The target is the male-specific histamine-binding salivary protein of Rhipicephalus appendiculatus.

Target sequence: NPTWANEAKLGSYQDAWKSLQQDQNKRYYLAQATQTTDGVWGEEFTCVSVTAEKIGKKKLNATILYKNKHLTDLKESHETITVWKAYDYTTENGIKYETQGTRTQTFEDVFVFSDYKNCDVIFVPKERGSDEGDYELWVSEDKIDKIPDCCKFTMAYFAQQQEKTVRNVYTDSSCKPAPAQN

Starting nanobody, numbered sequentially along the chain: QVQLVESGGGLVQPGGSLRLSCAASGRILIFSSNYVLAWFRQAPGQGLEAVATINQKDGSRYYADSVKGRFTISRDNSKNTLYLQMNSLRAEDTAVYYCAALKDGYIVKLYWGQGTLVTVSS

In silico complex, binder last:
């Protein structure tokens, strides 16, 4: 198991549903990541963000916006989010994303840390059950323009333990979607 | 190649004071505007706790609620040294204290010291 996968020590920072409930009605941005390619977002992705709406018990519909090297405008991905238990935890410490549409892709990510207000650090395993993978820092829209330093320290700390290089994915205000027009 | 070295730890009675120092050497330019400097601590059997930070770009500071009013983070750029003044020490402040520097530039890089032990006991 990764060093942070210790429910007795760190489980209070790793409650997936608690974090998702705090995120309702707010846009979260992918501020930093260690990978440059994603199966849904593509190569050299940037400007990744998510909003979500509750649709059932511990179930959300998510709309993810992103760009990559092949896109001039923000693209949408629609996904169903549920929670799951990773690394023999007794509480749900992970999120499962399932793409909507004709081809379903499933991603099972794990909470490393959440402050339940400003930021989440997420582990994206190379394959199910792997101790190897990538790290992501997600930050609320309220803080994306001045990310709390503790969030950045936490992301860097865990990524560096696995010798992963942290890159900034949120580039500037052009990543923000246009306001709704009446 | 790059080192942060803590000093000033030791045994102190409850209510006492200690001043921790963190000397930076190598390529760490502690006065650079793109660094965030920090003290973390780890008590026996506990996870890491951020104690205090100072952002070199805008001078903003953070303190954990458990240390507010008792601890002060400071720096001396001419000596490339970070400090933590710890007053009104309590038994629960017993921990290994770590100095850290986060470079948030084109590449994000975290530098971390080996730690210094502070024991608060009568």
């Amino acid at each position: 198991n990764p060093t942070w996968a210790n429910e007795a020590k760190l489980g209070s920072y790793q409650d997936a549903w608690k974090s998702l409930q705090q995120d309702q009605n707010k846009r979260y941005y992918l501020a930093q990541a260690t990978q440059t390619t994603d199966g849904v977002w593509g190569e050299e992705f940037t400007c990744v963000s998510v909003t979500a709406e509750k649709i059932g018990k511990k179930k959300l519909n998510a709309t993810i916006l992103y760009k990559n090297k092949h896109l001039t405008d923000l693209k949408e991905s629609h996904e169903t989010i549920t929670v799951w238990k990773a690394y023999d935890y007794t509480t749900e410490n992970g999120i499962k994303y399932e793409t909507q549409g004709t081809r379903t892709q499933t991603f099972e990510d794990v909470f490393v840390f959440s402050d339940y207000k400003n930021c989440d650090v997420i582990f994206v395993p190379k394959e199910r059950g792997s101790d190897e993978g990538d790290y992501e820092l997600w930050v609320s829209e309220d803080k994306i323009d001045k990310i709390p330093d503790c969030c950045k320290f936490t992301m860097a700390y865990f990524a560096q333990q696995q010798e992963k290089t942290v890159r900034n994915v949120y580039t500037d205000s052009s990543c923000k979607p246009a306001p709704a027009q009446n | 190649q790059v080192q942060l070295v803590e000093s000033g730890g030791g045994l102190v009675q409850p209510g006492g004071s200690l001043r921790l120092s963190c000397a930076a050497s190598g390529r760490i330019l502690i006065f650079s505007s793109n660094y965030v400097l920090a003290w973390f601590r780890q008590a026996p059997g506990q996870g890491l706790e951020a104690v205090a930070t100072i952002n070199q770009k805008d001078g903003s500071r953070y303190y954990a609620d458990s240390v507010k009013g008792r601890f002060t983070i400071s720096r001396d750029n001419s000596k490339n040294t970070l400090y933590l003044q710890m007053n009104s020490l309590r038994a629960e402040d017993t921990a290994v204290y770590y100095c850290a520097a986060l470079k948030d530039g084109y590449i994000v890089k975290l530098y971390w010291g080996q730690g210094t032990l502070v024991t608060v006991s009568s």

All structures and binding effects here are predicted by computation, and none is measured.

## Mutant 1

I30→T + K57→S ranks about the same as the starting design and is not kept. Neither binder position, in CDR1 and CDR2 respectively, holds a lasting contact with the target before or after.

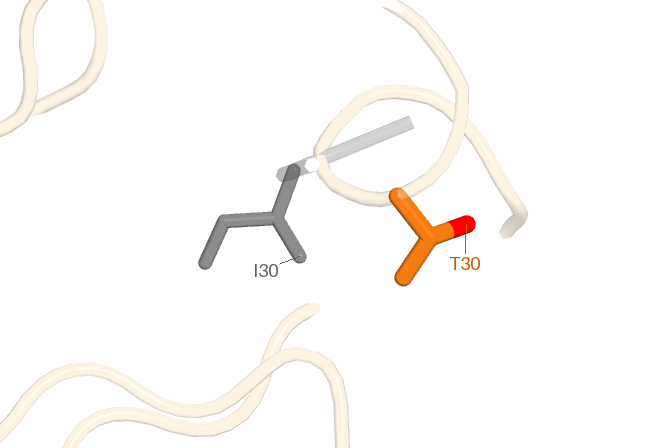
I30→T, with no target residue near enough to draw; close-ups show the old side chain in gray, the new one in orange and target residues in blue. The close-ups each come from a single predicted structure, whose polar contacts are dashed; the description keeps to bonds found in a majority of the models.

## Mutant 2

I28→G + Q56→L + D104→Q ranks better and becomes the best design so far. In CDR3, position 104 trades a salt bridge with target K152 for a hydrogen bond to the same lysine. Binder positions 28 and 56 stay out of steady contact, so the interface offers no clear reason for the gain.

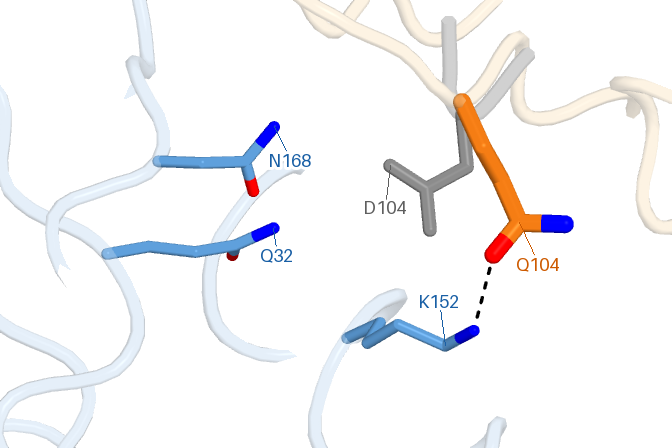
D104→Q with target Q32, K152 and N168.

## Mutant 3

V36→I + A38→Y + D58→R is predicted to bind more weakly and is dropped. In CDR1, the small A38 rests on target F153. Tyrosine there also reaches target D149, while binder residue 36 loses F153. In CDR2, R58 replaces a salt bridge to target K146 with one to D149, but brings a positive charge near target K152.

The pose shifts, and binder L48 and Y62 come away from target Y157 and C150. Either the added bulk or the reversed charge could be responsible.

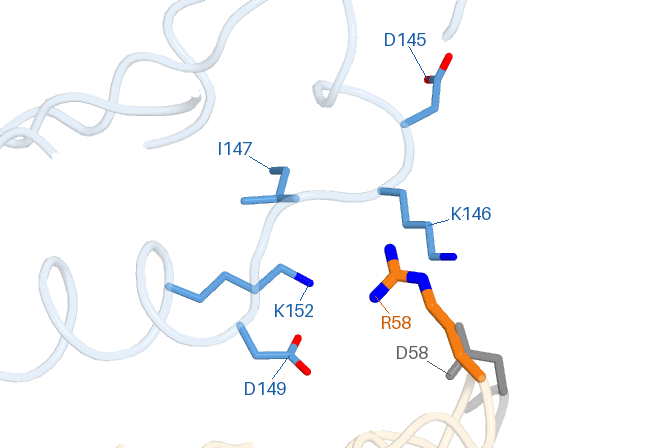
D58→R among target residues including K146, D149 and K152.

## Mutant 4

N55→K + S60→W ranks far worse and is discarded. In CDR2, K55 turns a hydrogen bond with target D149 into a salt bridge, but W60 gives up serine's hydrogen bond to target K146. Binder D58 also loses its bridge to K146, and Y62 leaves target C150. The new ion pair apparently cannot make up for the disruption around it.

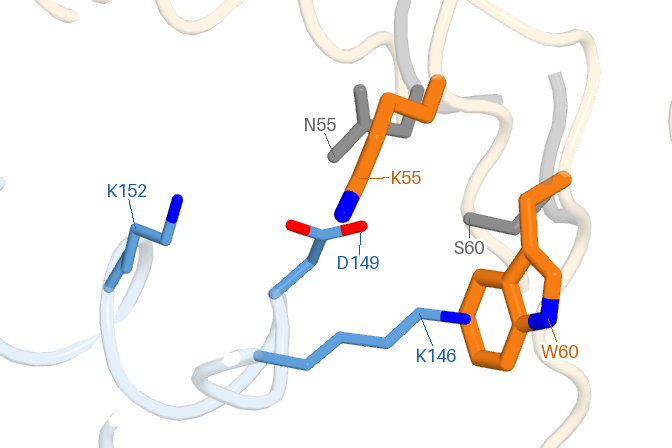
N55→K + S60→W with target K146, D149 and K152.

## Mutant 5

N55→S + Q104→D + Y106→P leaves the ranking essentially unchanged and is not adopted. The shorter S55 loses the hydrogen bond to target D149, D104 does not engage target K152 in this model, and P106 only grazes the target, as the tyrosine did. The lost hydrogen bonds seem dispensable here.

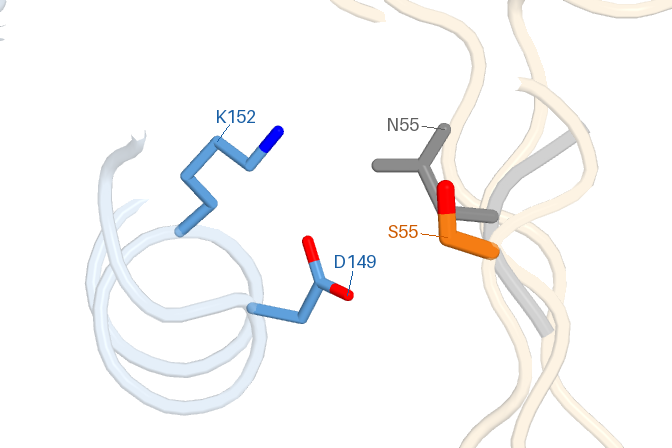
N55→S beside target D149 and K152.

## Mutant 6

R61→T + Q104→D ranks about level with the best design so far, which stays. D104 forms a salt bridge with target K152 and a hydrogen bond to target N168, while binder position 61 has no steady partner. Aspartate appears to serve as well as glutamine, which casts doubt on D104→Q as the source of mutant 2's gain.

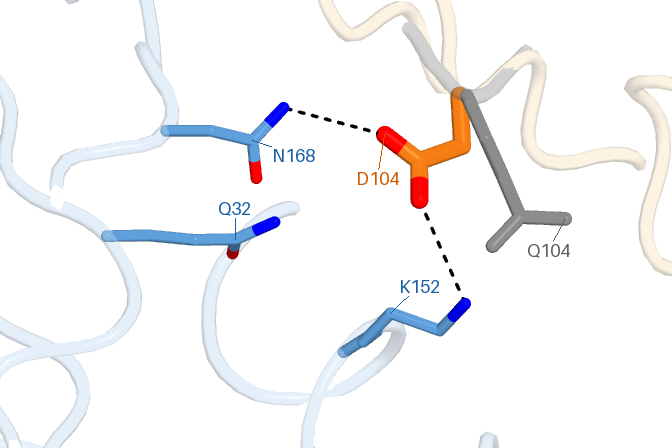
Q104→D with target Q32, K152 and N168.

## Mutant 7

With L102→Y + Y106→W, predicted binding is much weaker, and both CDR3 changes are dropped. L102 lies against target K152 and F153. Tyrosine keeps those contacts, reaches target A156 and hydrogen-bonds to target Q32, while W106 remains at the fringe. These contacts do not explain the loss, though a rigid ring may fit poorly in the leucine's space.

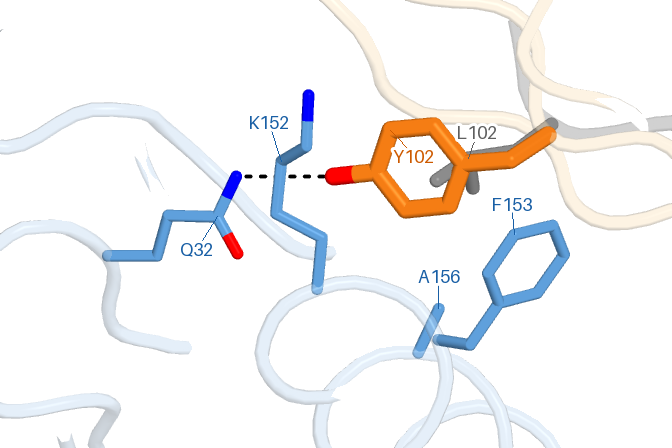
L102→Y with target Q32, K152, F153 and A156.

## Mutant 8

V36→I + N55→D is predicted to bind more tightly, and both changes are carried forward. I36 keeps valine's packing against target D149 and F153. D55 gives up the hydrogen bond to D149 for a salt bridge with target K146, and binder T53 now hydrogen-bonds to D149 and packs against it.

These gains may outweigh the repulsion between binder D55 and nearby D149, although the larger isoleucine could also contribute.

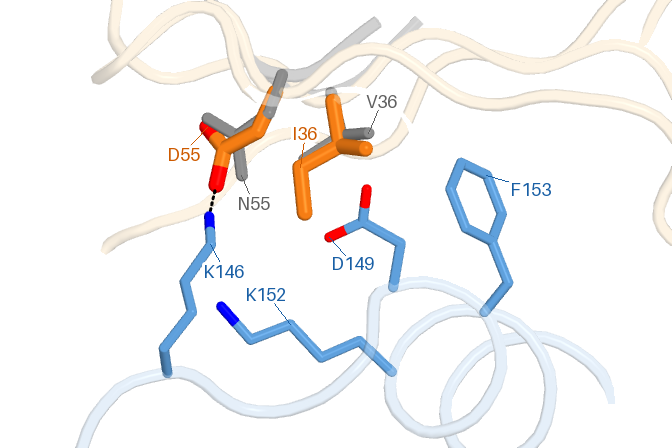
V36→I + N55→D with target K146, D149, K152 and F153.

## Mutant 9

S32→N + Q104→D makes no appreciable difference against the new best design and is set aside. Binder position 32 has no stable contact either way. D104 again swaps a hydrogen bond to target K152 for a salt bridge, with no evident benefit from the charge.

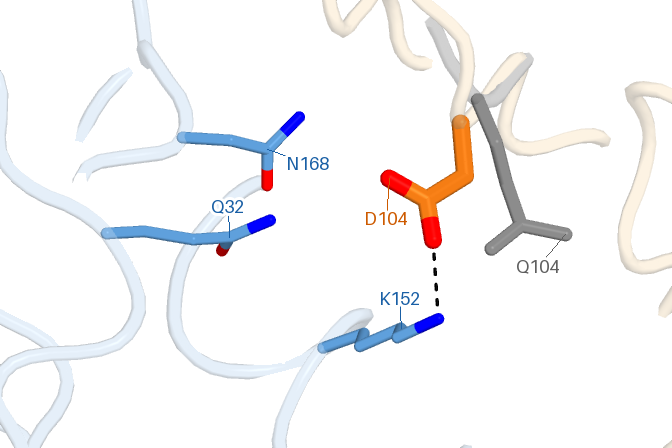
Q104→D near target Q32, K152 and N168.

## Mutant 10

N34→R + Y35→L ranks about the same and is not retained. Neither CDR1 position steadily touches the target before or after, which probably explains why adding a charge and removing a ring are tolerated.

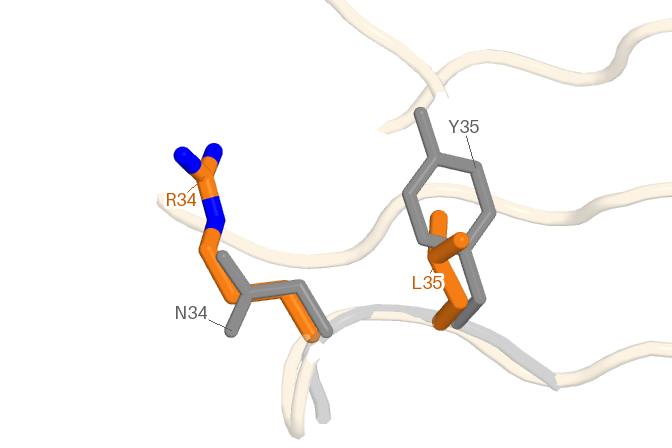
N34→R + Y35→L, with no target residue close enough to show.

## Mutant 11

The ranking holds roughly steady with N34→R + R61→T, so the best design so far stands. Old and new side chains alike lack a lasting target contact, as in the earlier mutants carrying these changes.

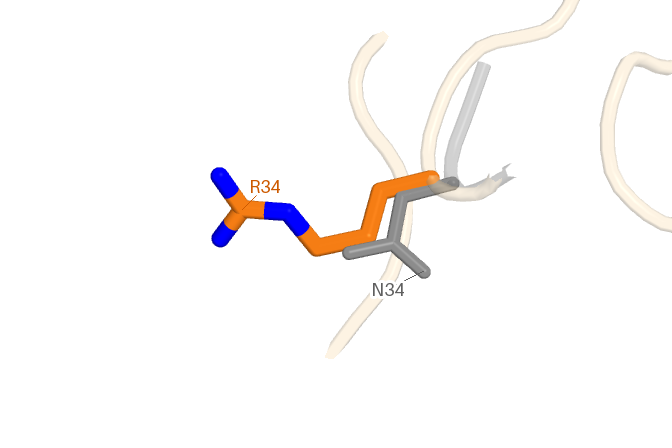
N34→R, with no target residue within drawing range.

## Mutant 12

I107→S + L110→H ranks far worse and is rejected. In CDR3, L110 packs against F153, A156 and Y157 on a target helix. Histidine hydrogen-bonds to target A156 and Q160 but loses both aromatic rings. Binder L48, S60 and Y62 lose their contacts too.

Because binder position 107 only skims the target in either form, the loss of leucine's hydrophobic packing is the likelier cause.

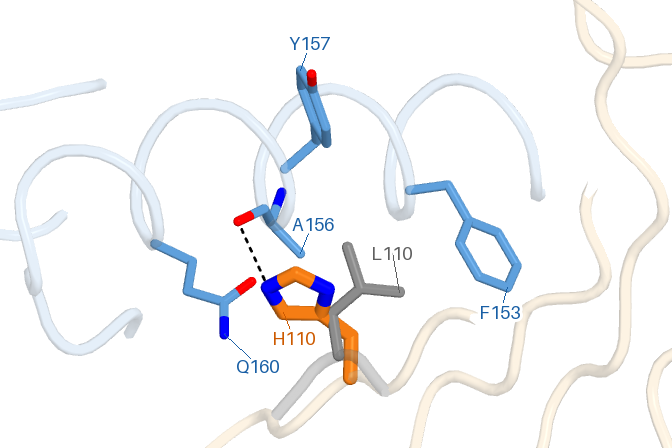
L110→H with target F153, A156, Y157 and Q160.

## Mutant 13

I30→T + Y106→E ranks better and takes over as the best design so far. Binder position 30 still has no steady contact. In CDR3, Y106 brushes target V166 and R167, whereas E106 brushes only V166.

The contacts do not account for the gain. I30→T was part of the neutral mutant 1, which hints at the glutamate, but no mutant isolates it.

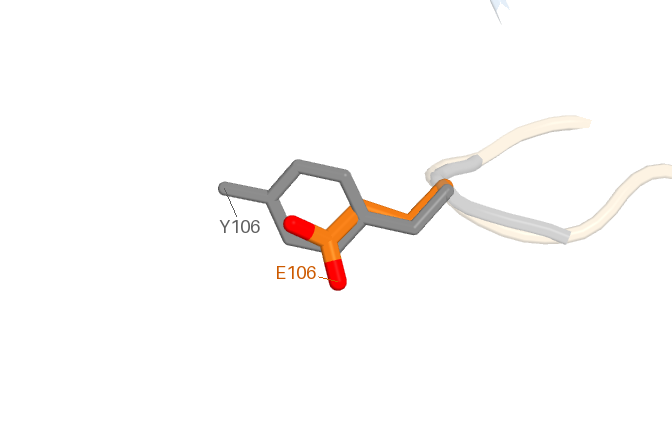
Y106→E, with no target residue near enough to draw.

## Mutant 14

Predicted binding is about unchanged with I36→T + L102→V, and the pair is not kept. T36 retains the packing on target D149 and F153 and adds a hydrogen bond to target K152. The smaller V102 lets go of K152 but stays on F153. Binder D55 picks up K152, while Q104 turns to target Q32. The lysine's partners seem exchangeable, at least while F153 stays covered.

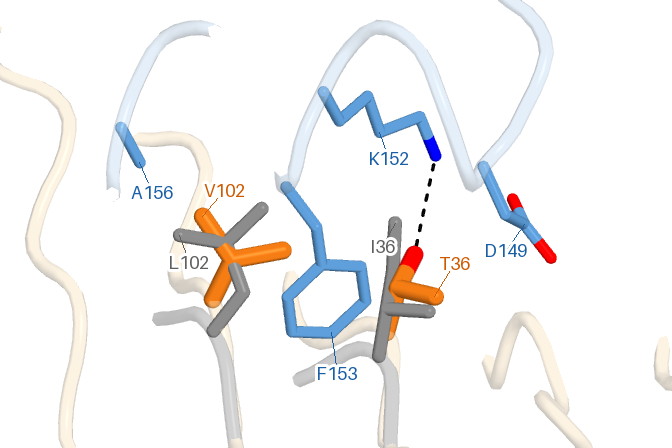
I36→T + L102→V with target D149, K152, F153 and A156.

## Mutant 15

A38→H + K109→Y + L110→W ranks far worse and is abandoned. Beforehand, binder A38 and L110 both sit on target F153, and K109 lightly touches target Q160. The mutant cannot be placed reliably on the target, so its contacts are unknown. Crowding around F153 by the larger rings is one possible cause.

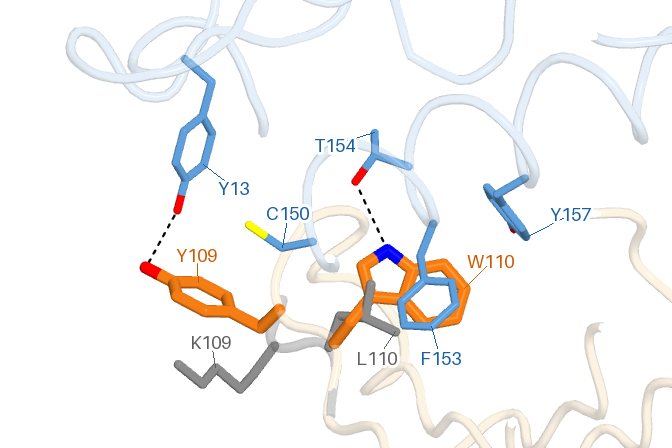
L110→W + K109→Y, with the old binder overlaid on the new pose and target Y13, C150, F153, T154 and Y157 drawn.

## Mutant 16

Y62→I + A100→N + L110→E is predicted to bind much more weakly and is also dropped. Binder Y62 had rested on target C150, A100 on F153, and L110 on F153, A156 and Y157. No trustworthy pose emerges for the mutant. Burying an amide and a carboxylate against this hydrophobic surface would plausibly cost more in lost hydration than it returns.

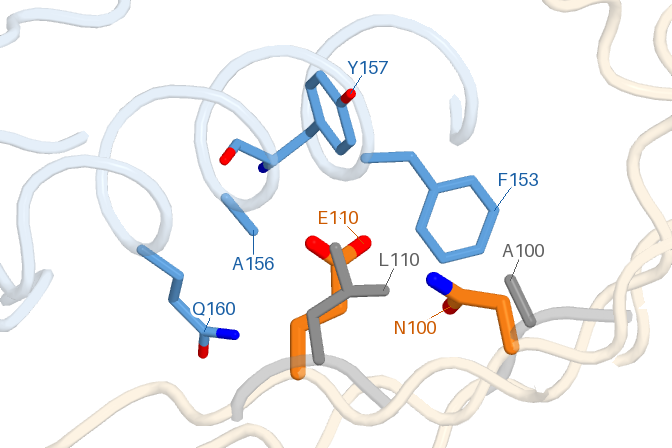
L110→E + A100→N with target F153, A156, Y157 and Q160.

## Mutant 17

Y62→F + L110→H ranks far worse, leaving the best design so far in place. Without its hydroxyl, binder residue 62 no longer holds target C150. H110 keeps target A156 and Y157 this time and hydrogen-bonds to Q160, but again loses F153. Both histidine mutants thus lose packing on F153 and C150, and either loss may matter.

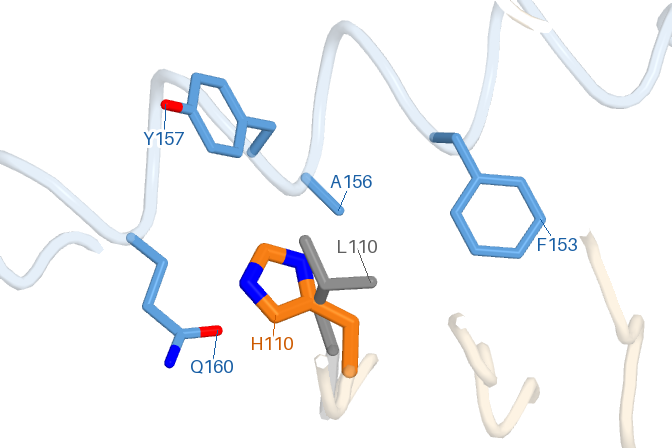
L110→H beside target F153, A156, Y157 and Q160.

## Mutant 18

A38→W + V108→L is expected to bind far more weakly and is not taken forward. In CDR3, L108 keeps target V166, adds a backbone hydrogen bond to it and reaches target R167. W38 spans target D149 and F153, but binder I36 loses F153, T53 loses its hydrogen bond to D149, and Y62 leaves target C150. The resemblance to mutant 3 suggests that a large ring at position 38 displaces its neighbors.

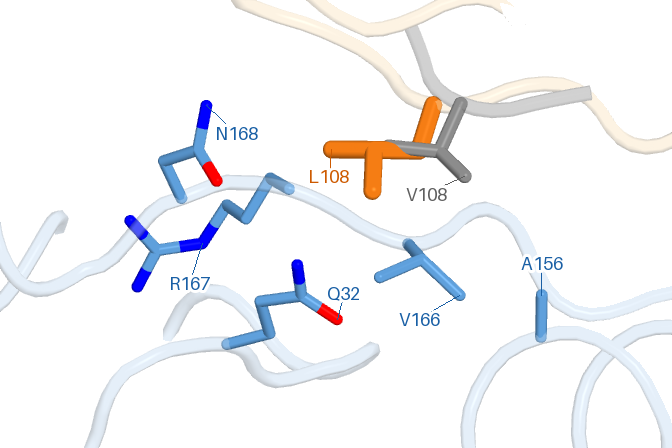
V108→L with target Q32, A156, V166, R167 and N168.

## The final design

Mutant 13 is the overall best and ranks far better than the start. It carries I28→G + I30→T + V36→I + N55→D + Q56→L + D104→Q + Y106→E, and its interface is predicted with confidence.

Final sequence: QVQLVESGGGLVQPGGSLRLSCAASGRGLTFSSNYILAWFRQAPGQGLEAVATIDLKDGSRYYADSVKGRFTISRDNSKNTLYLQMNSLRAEDTAVYYCAALKQGEIVKLYWGQGTLVTVSS

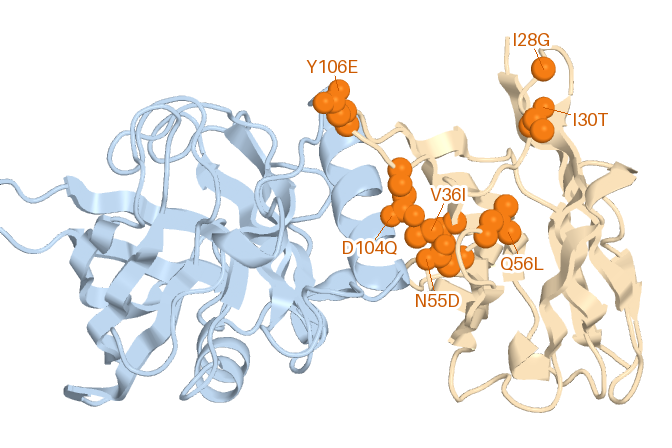
The final complex, with the target pale blue, the binder pale orange and side chains that differ from the start as orange spheres.

## What this target wants

The predictions favor a close hydrophobic fit around target F153, A156 and Y157. Binder I36, A38, F40, A100, L102 and L110 surround F153, while L48, L110 and W112 cover Y157. Leucine at 110 and alanine at 38 look most worth preserving: every mutant replacing either ranks worse, though always alongside other changes. Positions 36 and 102 accept compact branched side chains.

Around this core, the models favor acidic binder residues at 55 and 58 facing target K146, T53 bonding to target D149, Y62 on target C150 and V108 on target V166. Either glutamine or aspartate suits binder position 104, near target K152.

The predictions argue against rings at binder positions 38 and 102, polar or oversized residues at 110, and probably positive charges at 55 and 58. Extra hydrogen bonds do not appear to compensate for disturbed packing around target F153.